Designing a minibinder against bacterial RNA polymerase subunit sigma-24

The target is the bacterial RNA polymerase subunit sigma-24, possibly a single domain of it.

Target sequence: MDKEQLSELKYLKSEIEILKKQIEDITYTITTDSVKGSTPYFPYIESNFLITGVDYQGYDNKLNRLQGKLNRRVEELIDLVEETNDYINNIGDSLVRQIFTLRYINGLEWKQVAASIGGNNTADSVRMIHNRFLGNS

Starting binder: DDDDDKKKKIIRRMFRRLRRLQRRAQRLQRKIRKLIKDGKPGSKELRKYMKKAPKVMKEAIEVLEEILAII

Backbone model:
């Protein structure tokens, strides 16, 4: 695992937040449109006077697209968790392994990592140990 | 070490719940698609499923966020 893979966790968190908003927007749109939706003429109205009827085909397409994104994010998270655990478990140095576990598995900031390990460690010292290990691999 | 084992068990349980929510969302979408195809856009069933599907997807997202907060 390299620096790029370790950064994927931050990317994934951002993408999940975007997806959450997109799903919330669907719920809001349905509630607003359902007041005026549901005509038996919707499939037969080609270039008609659509006032504010529910676009059921557009809703289905968007829901399918968002569900696909959800499934993709789930698989990406599974892969990332497995890769991160495998990488960390193969680290031979116990201190380095602790730093990586606290940082990437527990999601702690460098100050919190240092505090959890204790001793003479500081945010700078644990980050330096982390960076030195990555530079050597 | 005991803490790593406990976290692995919690995460595994969360992934199982996540998979159940994914399957439920898929089934709801298939029901929605069928009702639209069958020309029943005003049906009580379609409105019910249209309300439920985004809620199930939002629950799945919340489980994803919980897993990310642990790892």

All structures and changes in binding described here come from computation, not from experiment.

Problem: The first step makes the binder mutations I36→L and I61→M. I36 rests against target Y56 and D60, and I61 against target L19, K20, I23 and L70. What do these conservative swaps do?

Solution: They are predicted to diminish binding, so the starting binder remains the parent sequence, on which new mutations are made. Both positions keep their partners and M61 adds target I16, but backbone hydrogen bonds to target Q67 disappear. The altered shapes may disturb the fit elsewhere.

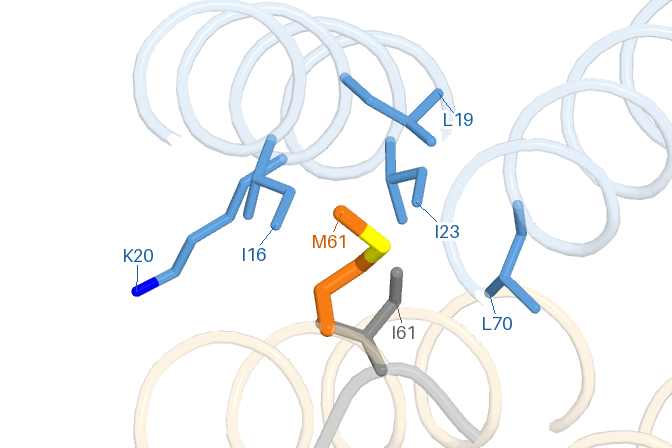
I61→M beside target I16, L19, K20, I23 and L70, with the old side chain gray, the new one orange and target residues blue. Here and below, any dashes link polar atoms that lie close in one sampled model; the text goes by what most predictions agree on, which may be fewer bonds.

Problem: Binder L18 touches target V74 and A53 touches target L63, while R33 and E65 form salt bridges with target D60 and K20. How do L18→R, R33→N, A53→L and E65→W fare?

Solution: Predicted binding is sharply reduced, and the binder cannot be placed reliably. Removing charge pairs while putting a charge on a hydrophobic contact is a plausible cause.

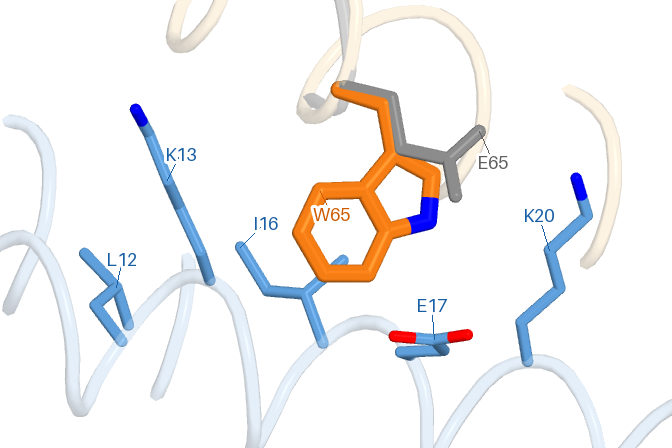
E65→W, overlaid on the parent's pose, near target K13, I16, E17 and K20.

Problem: In the binder's second helix, M50 lies against target I30, Y56 and Y59, and I67 against target L77. What follows from M50→R and I67→V?

Solution: The pair is predicted to boost binding and gives the new parent sequence. The binder shifts, with R50 forming a salt bridge to target D60 and lying against I30 and L63, while V67 grazes target V81. Arginine's long stem and charged tip may suit this mixed surface, but neither mutation is tested alone.

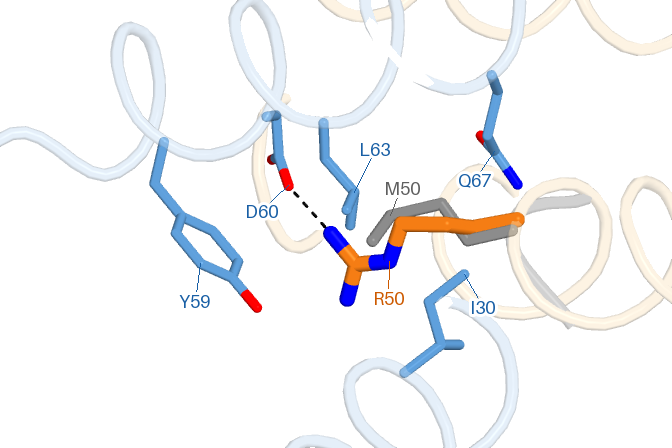
M50→R among target I30, Y59, D60, L63 and Q67.

Problem: Binder D4 has no lasting partner, and A60 just reaches target V74. What is the effect of D4→N with A60→K?

Solution: It is expected to hurt badly. The binder adopts another pose, with N4 brushing target N89 and K60 brushing target Q67 and L70. Lysine's charge is probably costly on this hydrophobic face.

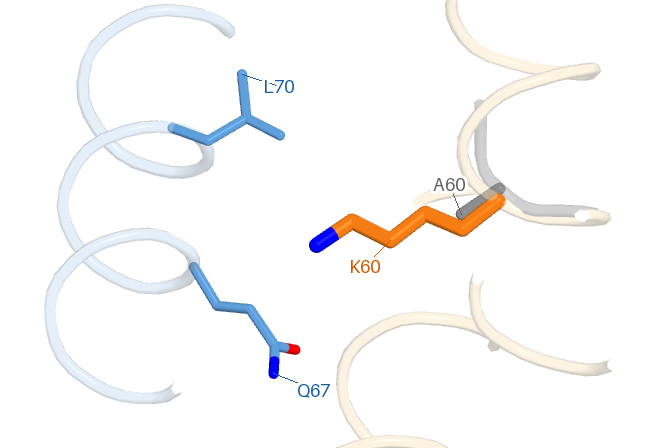
A60→K beside target Q67 and L70.

Problem: This step combines I36→L, L46→I, R50→M and I71→M. Binder I36, L46 and R50 all contact target D60, and I71 meets target N85 and I105. Does the prediction move?

Solution: Predicted binding is essentially unchanged, and the parent sequence stays. In a shifted pose, L36, I46 and M50 gather on target Y56, and M71 meets target L9, V81 and I105. This packing may offset the lost salt bridge at position 50.

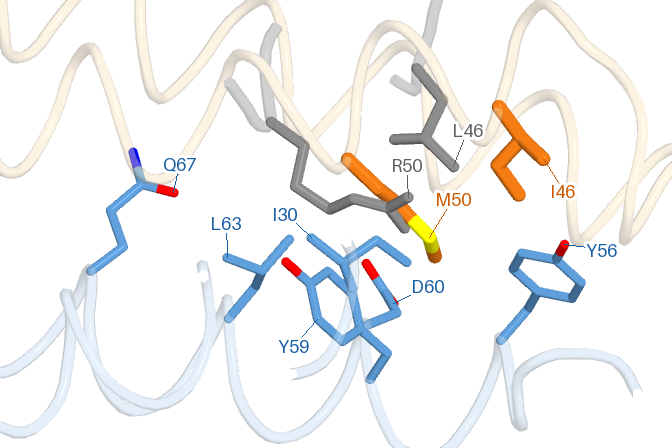
R50→M and L46→I near target Y56, Y59 and D60.

Problem: Binder R19 pairs with target D79 and E82, A25 grazes target N71, and L64 and L68 share the hydrophobic patch around target V81. What about R19→I, A25→L, L64→I and L68→Y?

Solution: The variant scores about level with the parent sequence and is not kept. It sits differently, with I19 grazing target N71, L25 on target L63, I64 on target K20 and L70, and Y68 hydrogen bonding to target E17. One set of contacts seems to substitute for another.

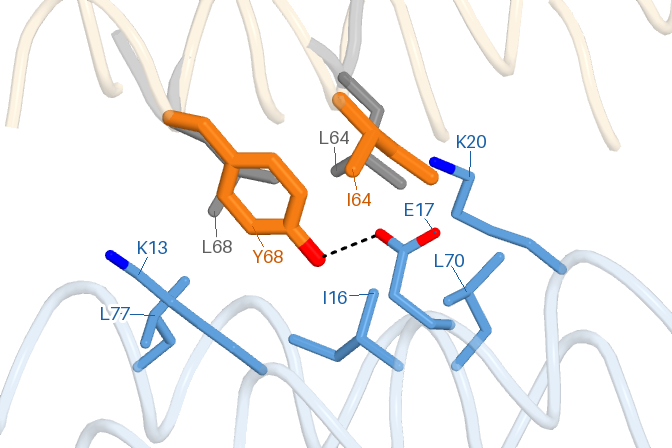
L68→Y and L64→I with target K13, E17, K20, L70 and L77.

Problem: Next come Q29→Y, I32→E, I36→F and A53→V. Binder Q29 hydrogen bonds to target N71, I32 touches target N64, I36 meets target Q57, D60 and N61, and A53 skims target Q67. What happens?

Solution: The set is predicted to diminish binding greatly. In the resulting pose Y29 touches target Q57, and the other new residues find no stable partner. Bulky rings and an acid near target D60 may dislodge this end of the first helix.

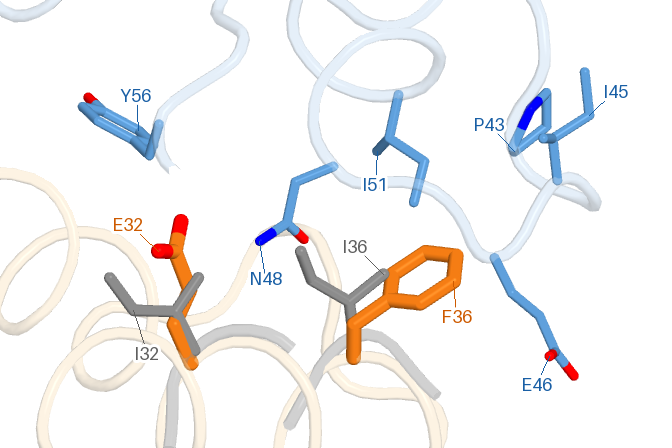
I36→F and I32→E with target residues including I45, I51 and Y56.

Problem: Binder R19 and R50 make salt bridges to target acids, Q29 bonds to target N71, and L68 contacts target L12, V81 and I105. Where do R19→P, Q29→K, R50→P and L68→R lead?

Solution: This variant scores far below the parent sequence, with no dependable pose. Proline lacks the backbone hydrogen that a helix needs, so both helices may suffer, and R68 puts a charge in place of a hydrophobic contact.

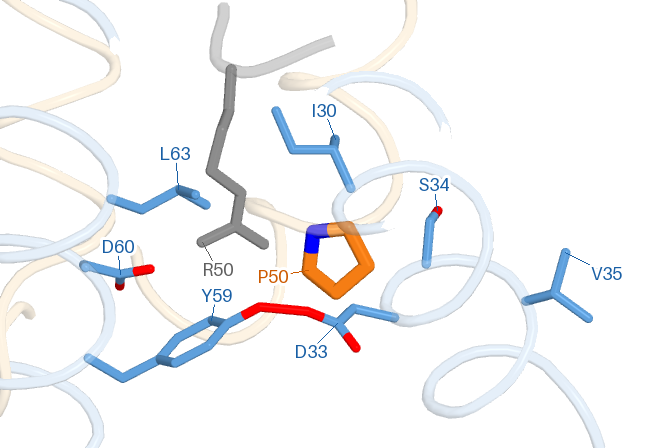
R50→P, overlaid on the parent's pose, near target I30, Y59, D60 and L63.

Problem: Binder D4 is unengaged, while R50 pairs with target D60 and leans on target I30 and L63. What do D4→N and R50→L change?

Solution: Affinity is expected to stay about the same, and the parent sequence is retained. The binder shifts and L50 settles against target I30, Y56 and Y59, again suggesting that hydrophobic packing can replace the salt bridge.

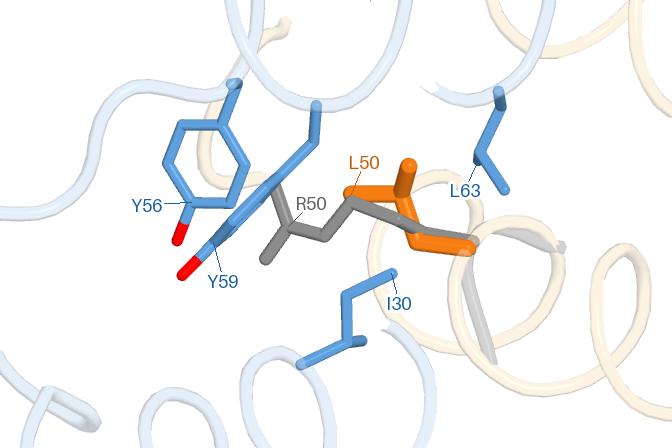
R50→L among target I30, Y56, Y59 and L63.

Problem: Binder F15, L64 and L68 surround target V81, and R19 pairs with target D79 and E82. How do F15→K, R19→K, L64→W and L68→M compare?

Solution: They are expected to reduce affinity severely, and no trustworthy pose emerges. Lysine at 15 may weaken the hydrophobic cluster while tryptophan at 64 crowds it.

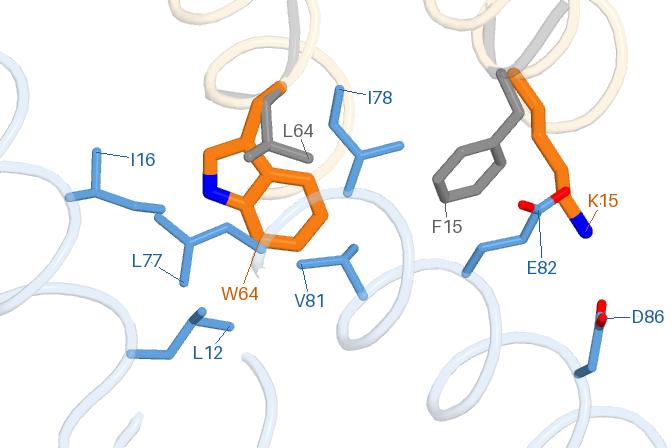
L64→W and F15→K, overlaid on the parent's pose, near target L77, I78, V81 and E82.

Problem: Binder A25 and A60 lightly touch target N71 and V74 respectively, Q26 hydrogen bonds to target E75, and loop residue S43 has no regular partner. What comes of A25→L, Q26→D, S43→G and A60→M?

Solution: Predicted binding is improved, and this becomes the parent sequence. The binder shifts so that L25 lies on target Q67 and M60 on target L70. D26 only grazes target Q67, and G43 stays free. The larger side chains plausibly fill space the alanines left empty, though the gain belongs to the whole set.

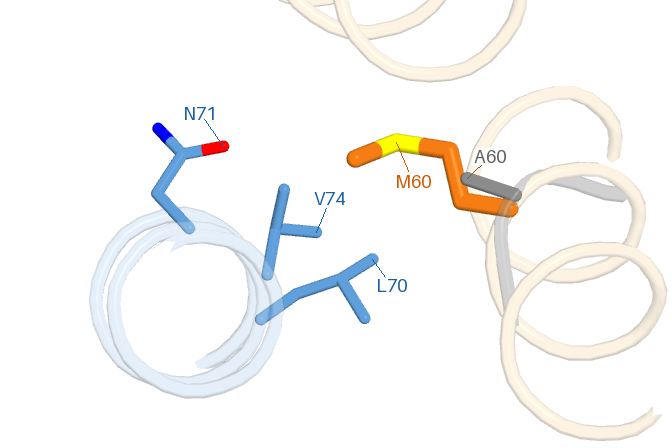
A60→M beside target L70, N71 and V74.

Problem: Binder M57 nestles among target I23, L63, L66, Q67 and L70. I11 skims target V81, L25 covers target Q67, and K51 meets target I30 and S34. What do I11→L, L25→N, K51→E and M57→D do?

Solution: They are expected to hurt greatly. The pose changes, with D57 hydrogen bonding to target T27, L11 touching target I78, N25 making faint contact and E51 disengaging. Aspartate is probably too short and too charged for the hydrophobic groove that methionine filled.

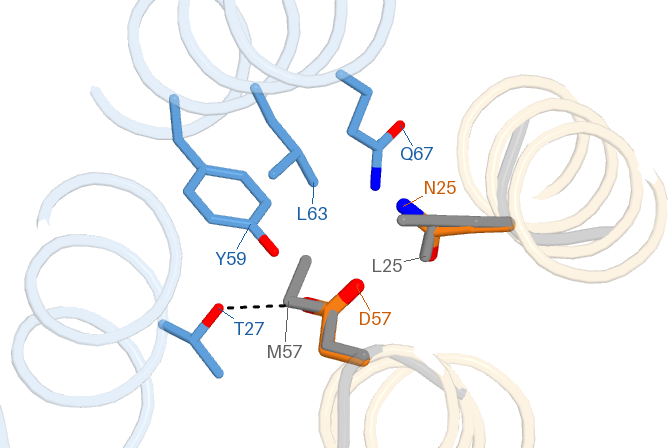
M57→D and L25→N with target T27, Y59, L63 and Q67.

Problem: Consider D4→N, G42→W, I61→Y and E65→Y. Binder D4 now touches target N106, G42 is free, I61 fits among target L19, K20, I23 and L70, and E65 pairs with target K20 but lies near the like-charged E17. Which way does this go?

Solution: Predicted binding is greatly reduced. In a different pose, Y61 rests on target I16 and K20, Y65 and W42 make only glancing contact, and N4 has no stable partner. Tyrosine may not fit the groove at 61, and the lost salt bridge may add to the cost.

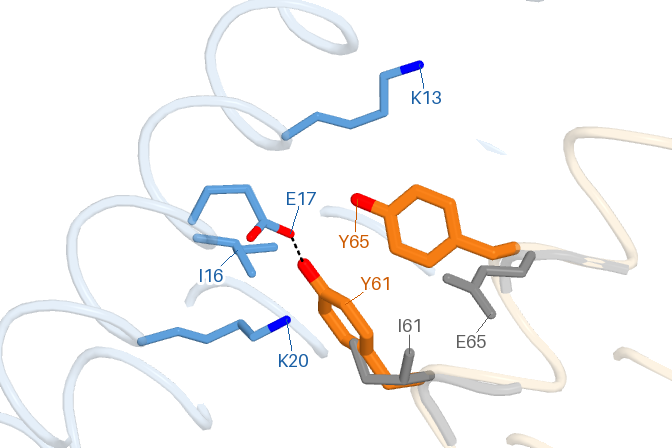
I61→Y and E65→Y near target K13, I16, E17 and K20.

Problem: Binder R33 brushes target N64, and P54 loosely meets target I23, I26, T27, Y59 and L63. How do R33→A and P54→I turn out?

Solution: The pair scores below the parent sequence. A33 has no partner, and I54 sits more firmly on target I26, T27 and L63, while the distant binder K7 loses target N106. The local contacts do not explain the decline.

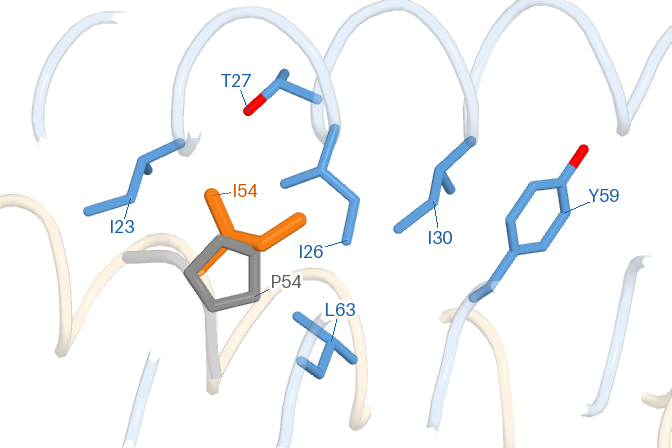
P54→I among target I23, I26, T27, Y59 and L63.

Problem: Binder Q29 hydrogen bonds to target Q67 and the backbone of L63, and I71 rests on target V81. What results from Q29→L and I71→M?

Solution: Little change in binding is predicted, so neither is kept. L29 still lies against target L63 and Q67, and M71 adds target L9 and I105. New hydrogen bonds from binder D26 and R33 may help balance those lost.

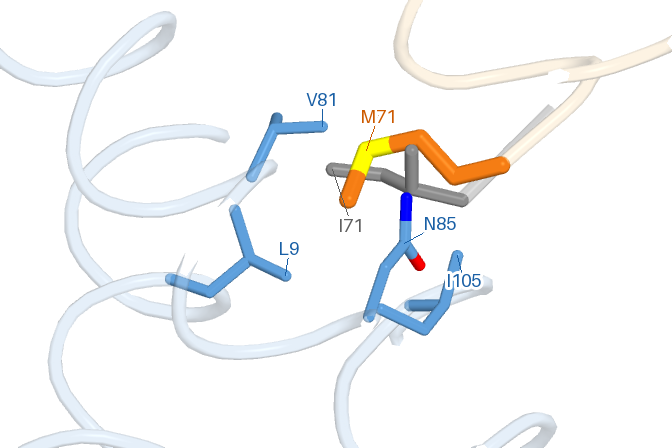
I71→M with target L9, V81, N85 and I105.

Problem: Neither K9 in the binder's first helix nor G39 in its loop holds on to the target. Do K9→R and G39→P matter?

Solution: The variant scores roughly the same and is set aside. Neither new residue engages the target, which probably explains the tolerance, although binder K7 loses contact with target N106.

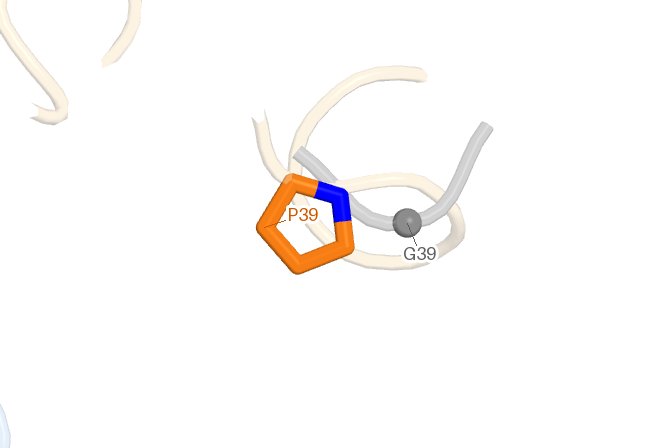
G39→P, with no target residue near enough to draw.

Problem: Binder Q29 bonds to target L63 and Q67, and K58 leans on target I23. What if Q29→L is paired with K58→M?

Solution: Predicted binding is about unchanged, and the parent sequence stands. L29 keeps the packing without the hydrogen bonds, and M58 spreads over target K20, I23 and E24. Glutamine's hydrogen bonds appear replaceable here.

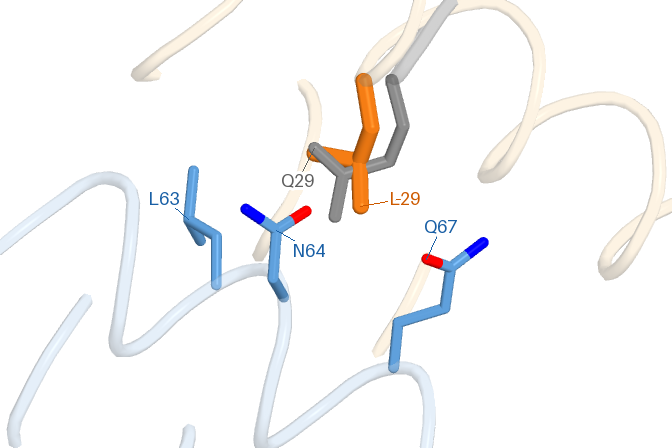
Q29→L beside target L63, N64 and Q67.

Problem: Binder I32 skims target D60 and L63, and R33 skims target N64. What is expected of I32→Y with R33→K?

Solution: They are expected to reduce affinity. Y32 gains a hydrogen bond to target D60, but K33 has no partner, binder Q29 loses its bond to target L63, and binder K51 leaves target I30. Making room for the ring may loosen nearby contacts.

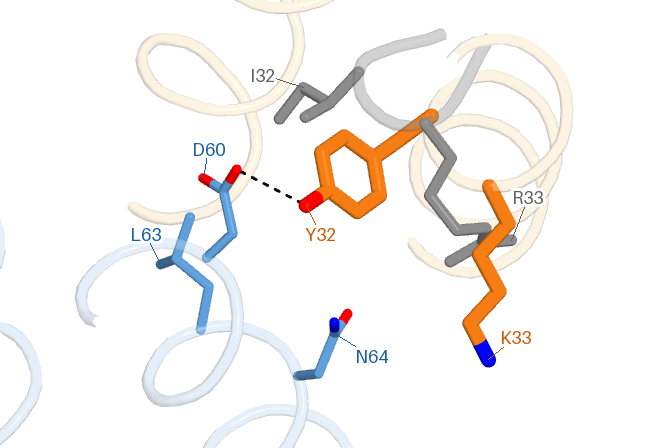
I32→Y and R33→K near target D60, L63 and N64.

The best design overall carries M50→R and I67→V together with A25→L, Q26→D, S43→G and A60→M. It scores above the starting binder, and its interface is predicted with confidence.

Final binder: DDDDDKKKKIIRRMFRRLRRLQRRLDRLQRKIRKLIKDGKPGGKELRKYRKKAPKVMKEMIEVLEEVLAII

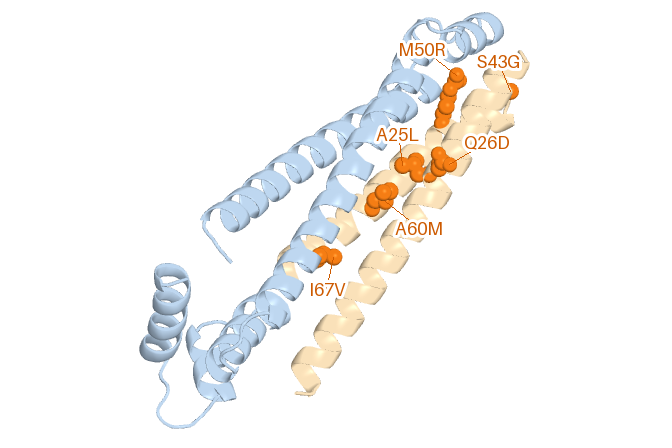
The final complex, with the target pale blue, the binder pale orange and side chains that differ from the start as orange spheres.

Against this target, the predictions favor a continuous hydrophobic face. Binder M57, M60 and I61 supply nonaromatic side chains to the groove around target I23 and L70, while binder F15, L18, L64, V67, L68 and I71 cover the stretch from target V74 to V81. Leucine suits binder position 25, against target Q67. At the edges, the favored design pairs binder R19, R50 and E65 with target E75, D60 and K20, and binder Q22 hydrogen bonds to target N71. Binder position 50 also appears to accept leucine or methionine, and position 29 leucine.

The predictions disfavor designs with charges at binder positions 15, 18, 57, 60 or 68, large rings at 32, 36, 61, 64 or 65, replacements for R33, or new prolines inside the helices. Each of these was tried alongside other mutations, so they are patterns to avoid rather than isolated causes.